# A helical minibinder for phosphoheptose isomerase

The binder covers a mostly helical surface of bacterial phosphoheptose isomerase, where leucine, valine and tyrosine side chains lie among charged ones. All structures and outcomes here are computed predictions, not measurements.

Target sequence: MQISWNNYVQRISKLLTSVEVSISGGNSLSLEDGFIHWVQKTEELRNTNRTVFFIGNGASASMASHFSADLTKNAQINTKVFTDLSLLTAIGNDLGFEYVFSVPFARDVCSGDMLVVISCSGESPNVVNTIRLAQSMQEKQIFCVSLTGKHFSNTVRQLGDLNFYVPTNAYGECESCHAIILHHWMDSIQVKS

Starting binder: GLTPRERRERKWARAYARQIAFLIAQGELDLADFPGVAGRDVDDLTLSEARAVMRLFREARRQ

Predicted structure:
């Protein structure tokens, strides 16, 4: 280990308070206003019975699946992920792995849906293709939220309607911060029984 | 009416068509390069035709 546990905790805390939030057009929001905006969009989506799609690779695919389940169970929101192994391999073999999310997203998306993109690099072709496709469907008014890190000017961050950027080059730090951001959002929208 | 299988195939054909139309709008794909479907409306492609277009497009970009 190159860093003590206590120093690592302080590092994560510093990263979380350093998250930069932007909207389309490059204007910044405070972190608090970013969460308020996302919660408001999520509540509108729930009230209109629309769907939240989650995409990501690796650990971000695991987060996509987890938060899809969490929103479904605890927020009364319709969700979709594209992590079924049979579907992934079929599309990957037929079209290429860069289309494994965008094509089934195009099949299922409806007007007023939300796309949540979880991508530390913000450069993986399969997430970039999907957010570009979503943005091209302007008549559907798809609200695109991205969670990114690494390079400030990454492609996904530039394309999202609401972007949370974690200023770190380390995947472990980025993934940890993304999970905390997602949990805070989920806690803010959950429905009490 | 359509059987469940035919309905599923139509949904997938439309999904592939949306991807193809986006690539056309980006200037990356031109249906004229695919003689079997040149001049066709992308929304009228069968699933088999749309898959073939995407497969050939992918193969051409790898070269």

The binder's first helix lies across target Val103, Ala106 and Arg107, and its second meets target Asp94 and Leu95. Each round alters the baseline, the best binder so far, and is compared with it. Substitutions carry forward only where stated.

## The first helix and its surroundings

Bearing arginine 18 to proline, leucine 23 to tyrosine and arginine 58 to glutamate, the binder is predicted to bind far less strongly. It cannot be placed reliably. Proline may distort the helix where binder Arg18 hydrogen-bonds to the backbone of target Ala106, but no substitution is isolated.

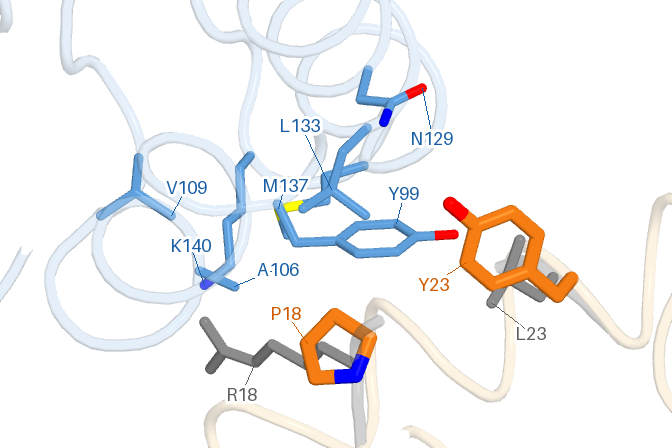
Arginine 18 to proline and leucine 23 to tyrosine, overlaid on the baseline pose (old side chains gray, new orange), with target residues including Tyr99 and Ala106 in blue. These views use one predicted model apiece and draw its polar contacts as dashes; the text goes by what most predictions agree on, which may be fewer bonds.

With arginine 8 to glutamate, the binder is modelled to bind more strongly than the baseline. Binder Arg8 has no steady partner, whereas Glu8 forms a salt bridge with target Arg107, which probably explains the gain. Binder Arg55 also comes to rest against target Asp94. Glu8 carries forward.

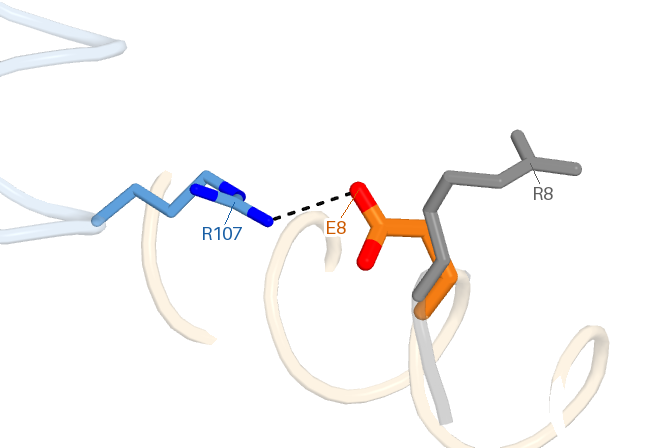
Arginine 8 to glutamate, beside target Arg107.

Given tyrosine 16 to aspartate, arginine 18 to aspartate and arginine 58 to leucine, the predicted hold loosens greatly. No dependable pose emerges. Binder Tyr16 covers target Leu95 and Val103, where burying a carboxylate is probably costly, though the other substitutions may contribute.

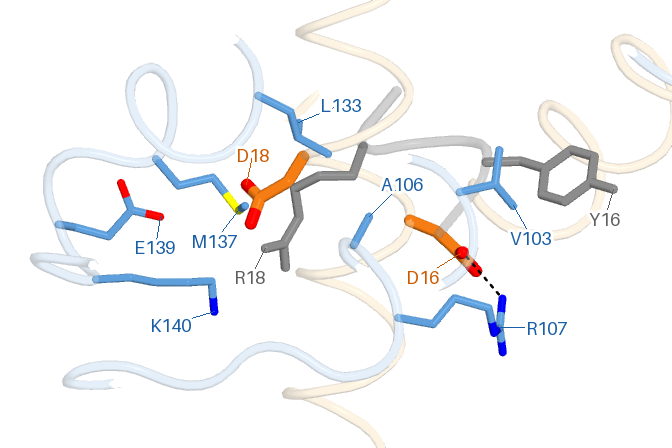
Arginine 18 and tyrosine 16 to aspartate, near target Val103, Ala106 and Met137.

Bearing glutamate 8 to asparagine, alanine 15 to glutamate and phenylalanine 22 to lysine, the binder is expected to bind much less strongly. Its placement is uncertain. It gives up the charge paired with target Arg107, the methyl against target Ala106 and the ring on target Leu133, any of which could matter.

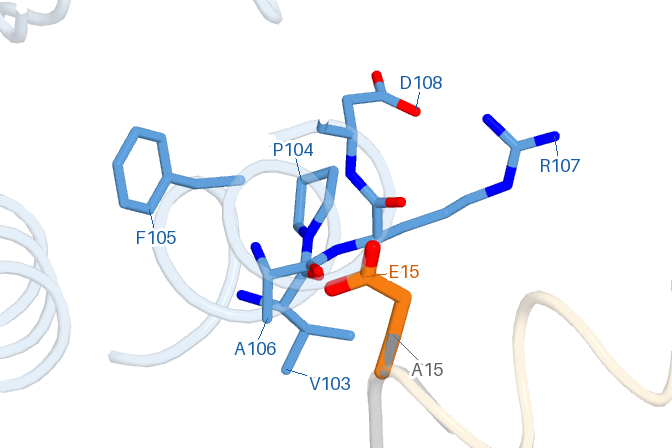
Alanine 15 to glutamate, overlaid on the baseline pose near target Ala106 and Arg107.

With glutamate 8 to aspartate, computed binding is about as strong as the baseline's. The shorter acid keeps the salt bridge to target Arg107, suggesting that charge matters more than reach. The binder keeps Glu8.

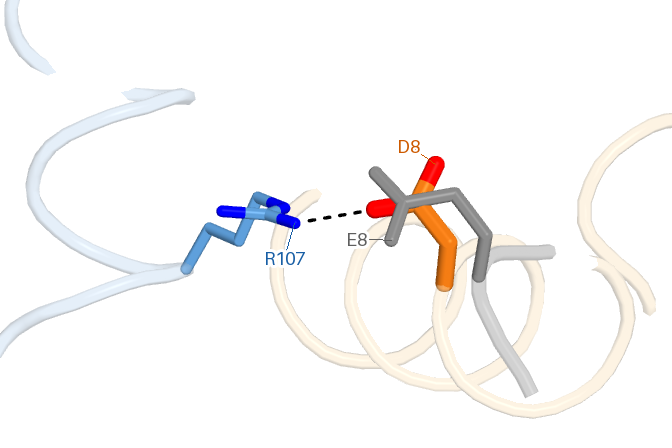
Glutamate 8 to aspartate, beside target Arg107.

## Around target Asp94 and Tyr99

Given arginine 18 to alanine, leucine 23 to aspartate and arginine 51 to glutamine, the predicted hold tightens. Binder Ala18 gives up most of the arginine's packing but removes a positive charge near target Lys140. Binder Asp23 hydrogen-bonds to target Tyr99, which leucine only grazes.

Binder Gln51 loses the salt bridge to target Asp94, and binder Trp12 leaves target Ile91, while binder Arg58 gains a hydrogen bond to the backbone of target Gly92. Reduced repulsion and new hydrogen bonds plausibly outweigh the losses, though the effects cannot be separated. All three substitutions carry forward.

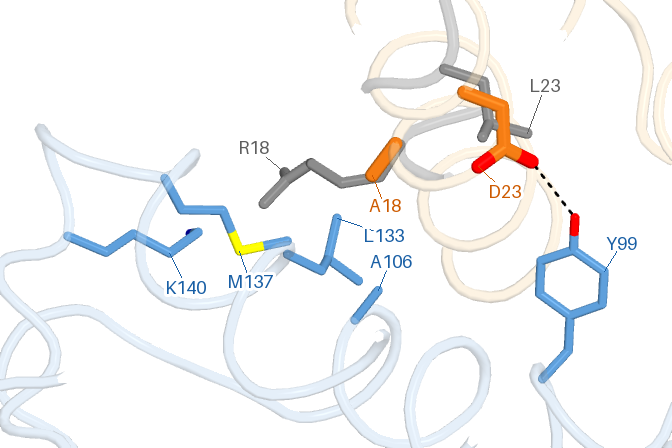
Arginine 18 to alanine and leucine 23 to aspartate, with target Tyr99, Met137 and Lys140.

Bearing arginine 55 to phenylalanine and arginine 61 to glutamine, the binder is predicted to bind far less strongly. In the baseline, binder Arg55 pairs with target Asp94, and binder Arg61 with target Glu98 and the Leu95 backbone. The variant has no trustworthy pose, but neutral replacements cannot keep those salt bridges, a likely cause.

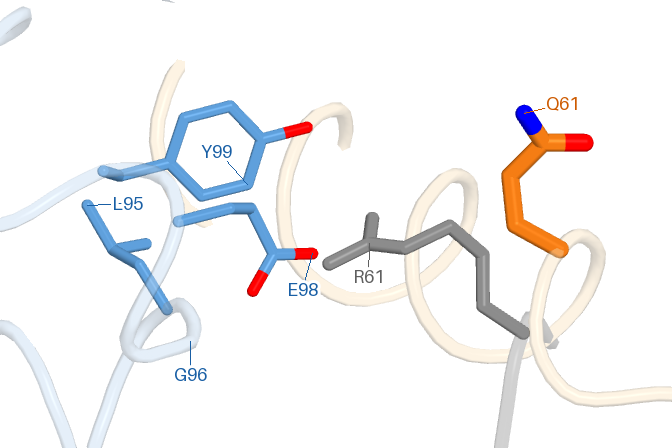
Arginine 61 to glutamine, near target Leu95 and Glu98.

With alanine 15 to glutamate, glutamine 19 to lysine and arginine 55 to tyrosine, modelled binding is much weaker than the baseline's. The new contacts are unresolved. Charges now occupy the positions facing target Ala106 and Val103, and target Asp94 loses its positive partner, so several causes are possible.

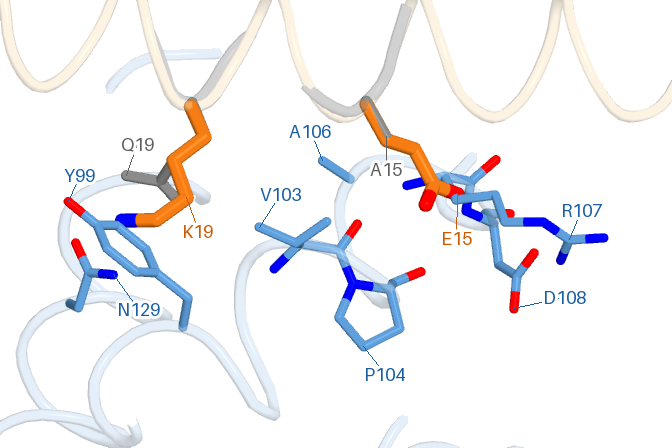
Glutamine 19 to lysine and alanine 15 to glutamate, overlaid on the baseline pose near target Tyr99, Val103 and Arg107.

## The flanks and middle of the interface

Given lysine 11 to arginine and phenylalanine 22 to leucine, the hold is expected to tighten. Binder Arg11 still lies against target Arg107 despite their like charges, and adds a salt bridge to target Asp108. Binder Leu22 keeps contact with target Arg132 and Leu133 but not Ser136, while binder Trp12 leaves target Leu87 and Pro104. The salt bridge may explain the gain, though neither substitution is tested alone. Both carry forward.

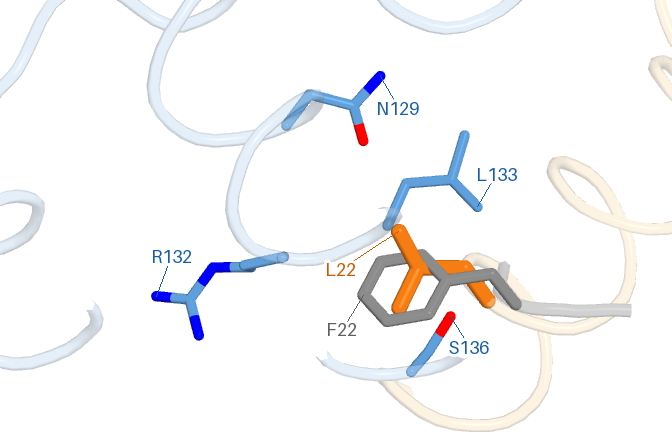
Phenylalanine 22 to leucine, with target Arg132, Leu133 and Ser136.

Bearing glutamine 19 to histidine, phenylalanine 57 to tryptophan and arginine 61 to phenylalanine, the binder is computed to bind far less strongly. Binder His19 keeps a hydrogen bond to target Ser102 but loses the one to Asn129. Neither Trp57 nor Phe61 of the binder makes steady contact, so the salt bridge to target Glu98 disappears. Binder Asp23 and Arg58 also lose hydrogen bonds, suggesting wider disruption of the polar contacts.

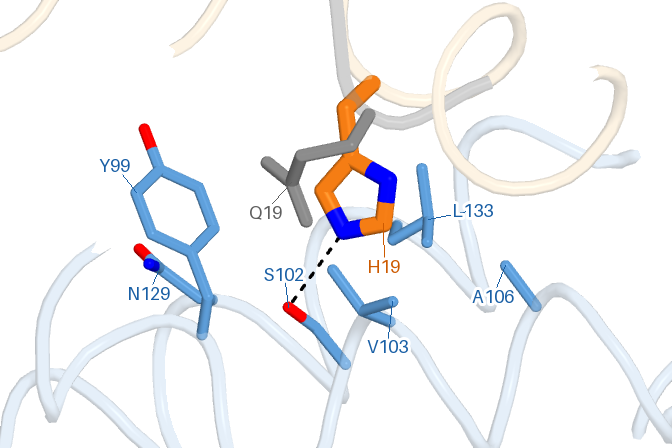
Glutamine 19 to histidine, among target Tyr99, Ser102 and Asn129.

With alanine 15 to methionine, predicted binding is far weaker than the baseline's. No reliable pose is found. Binder Ala15 sits against target Ala106 and Arg107, probably with no room for a longer side chain. That also fits both rounds with glutamate here.

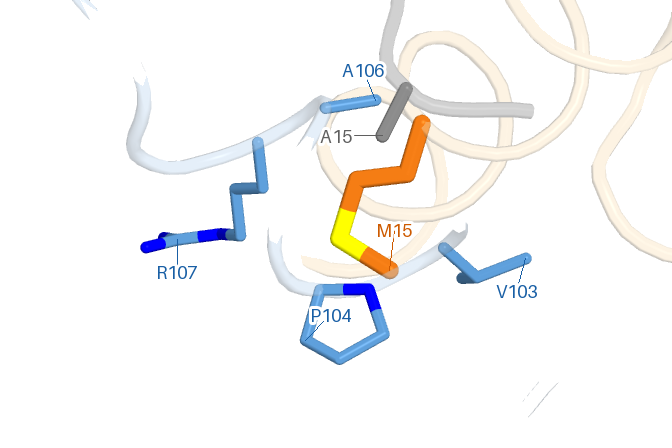
Alanine 15 to methionine, near target Val103, Ala106 and Arg107.

Given alanine 21 to lysine, the modelled hold stays about the same. Neither side chain engages the target steadily, and the binder keeps Ala21.

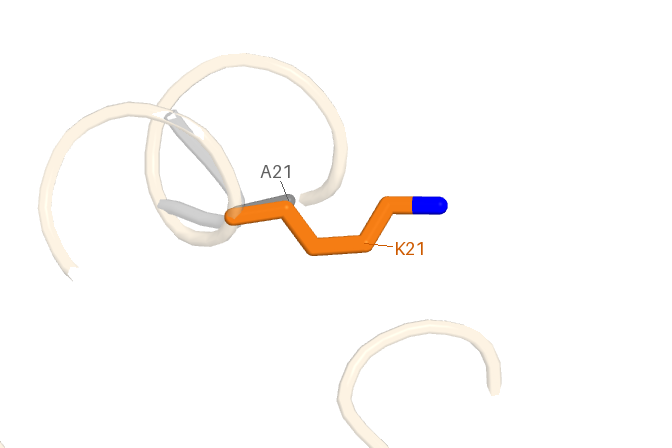
Alanine 21 to lysine, with no target residue close enough to draw.

## The target's Leu95 patch and the binder's second helix

Bearing arginine 11 to serine, methionine 54 to tryptophan and arginine 58 to histidine, the binder is predicted to bind much less strongly. Binder Ser11 loses the salt bridge to target Asp108. Binder His58 hydrogen-bonds to the target backbone at Leu95 instead of Gly92 and Asn93, and binder Asp23 loses its bond to target Tyr99. Binder Trp54 adds contact with target Leu95, apparently too little to compensate.

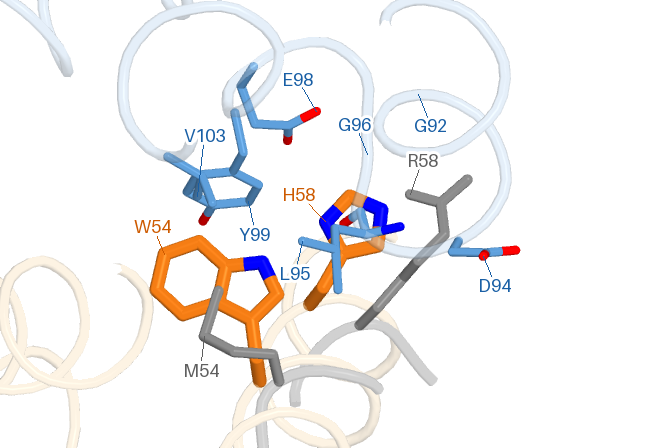
Arginine 58 to histidine and methionine 54 to tryptophan, with target Gly92, Leu95 and Tyr99.

With tyrosine 16 to phenylalanine, computed binding roughly matches the baseline's. Either ring covers target Leu95 and Val103, so the hydroxyl seems dispensable. The binder keeps Tyr16.

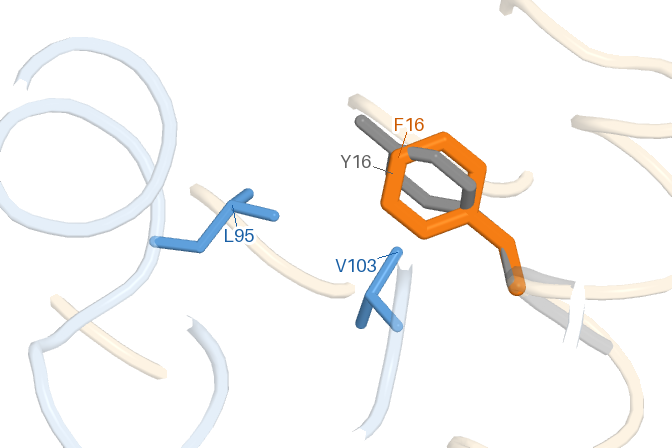
Tyrosine 16 to phenylalanine, with target Leu95 and Val103.

Given alanine 60 to leucine, the predicted hold is essentially unchanged. Neither residue makes lasting contact with the target, and the binder keeps Ala60.

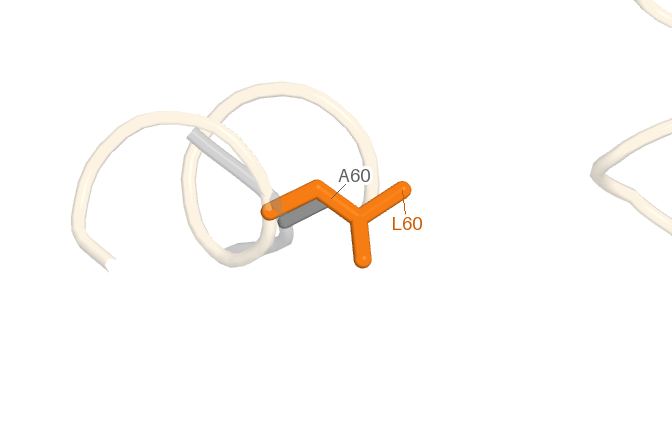
Alanine 60 to leucine, with no target residue near enough to show.

## The whole interface

The best design carries Glu8, Arg11, Ala18, Leu22, Asp23 and Gln51, and is predicted to bind far more strongly than the starting binder, with a confidently modelled interface.

Final binder: GLTPREREERRWARAYAAQIALDIAQGELDLADFPGVAGRDVDDLTLSEAQAVMRLFREARRQ

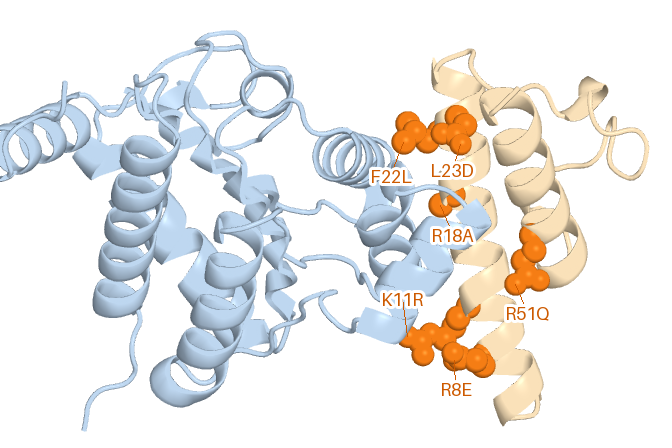
The final complex, with the target pale blue, the binder pale orange and side chains that differ from the start as orange spheres.

The predictions favor a closely fitted nonpolar centre. On the binder, that means a small Ala15 against target Ala106, Trp12 on target Val103 and Arg107, and an aromatic ring at position 16 over target Leu95 and Val103. Binder Leu22 and Met54 extend the packing to target Leu133 and Tyr99, respectively.

Around this centre they favor complementary polar groups, most clearly an acid at binder position 8 for target Arg107. Rounds with combined substitutions also support binder Arg11, Arg55 and Arg61 opposite target Asp108, Asp94 and Glu98. Hydrogen bonds run from binder Gln19 to target Ser102 and Asn129, from binder Asp23 to target Tyr99, and from binder Arg58 to the target backbone.

The predictions argue against bulk at binder position 15 and, less directly, against charges in the centre, proline within the first helix and replacing the arginines that anchor the final interface.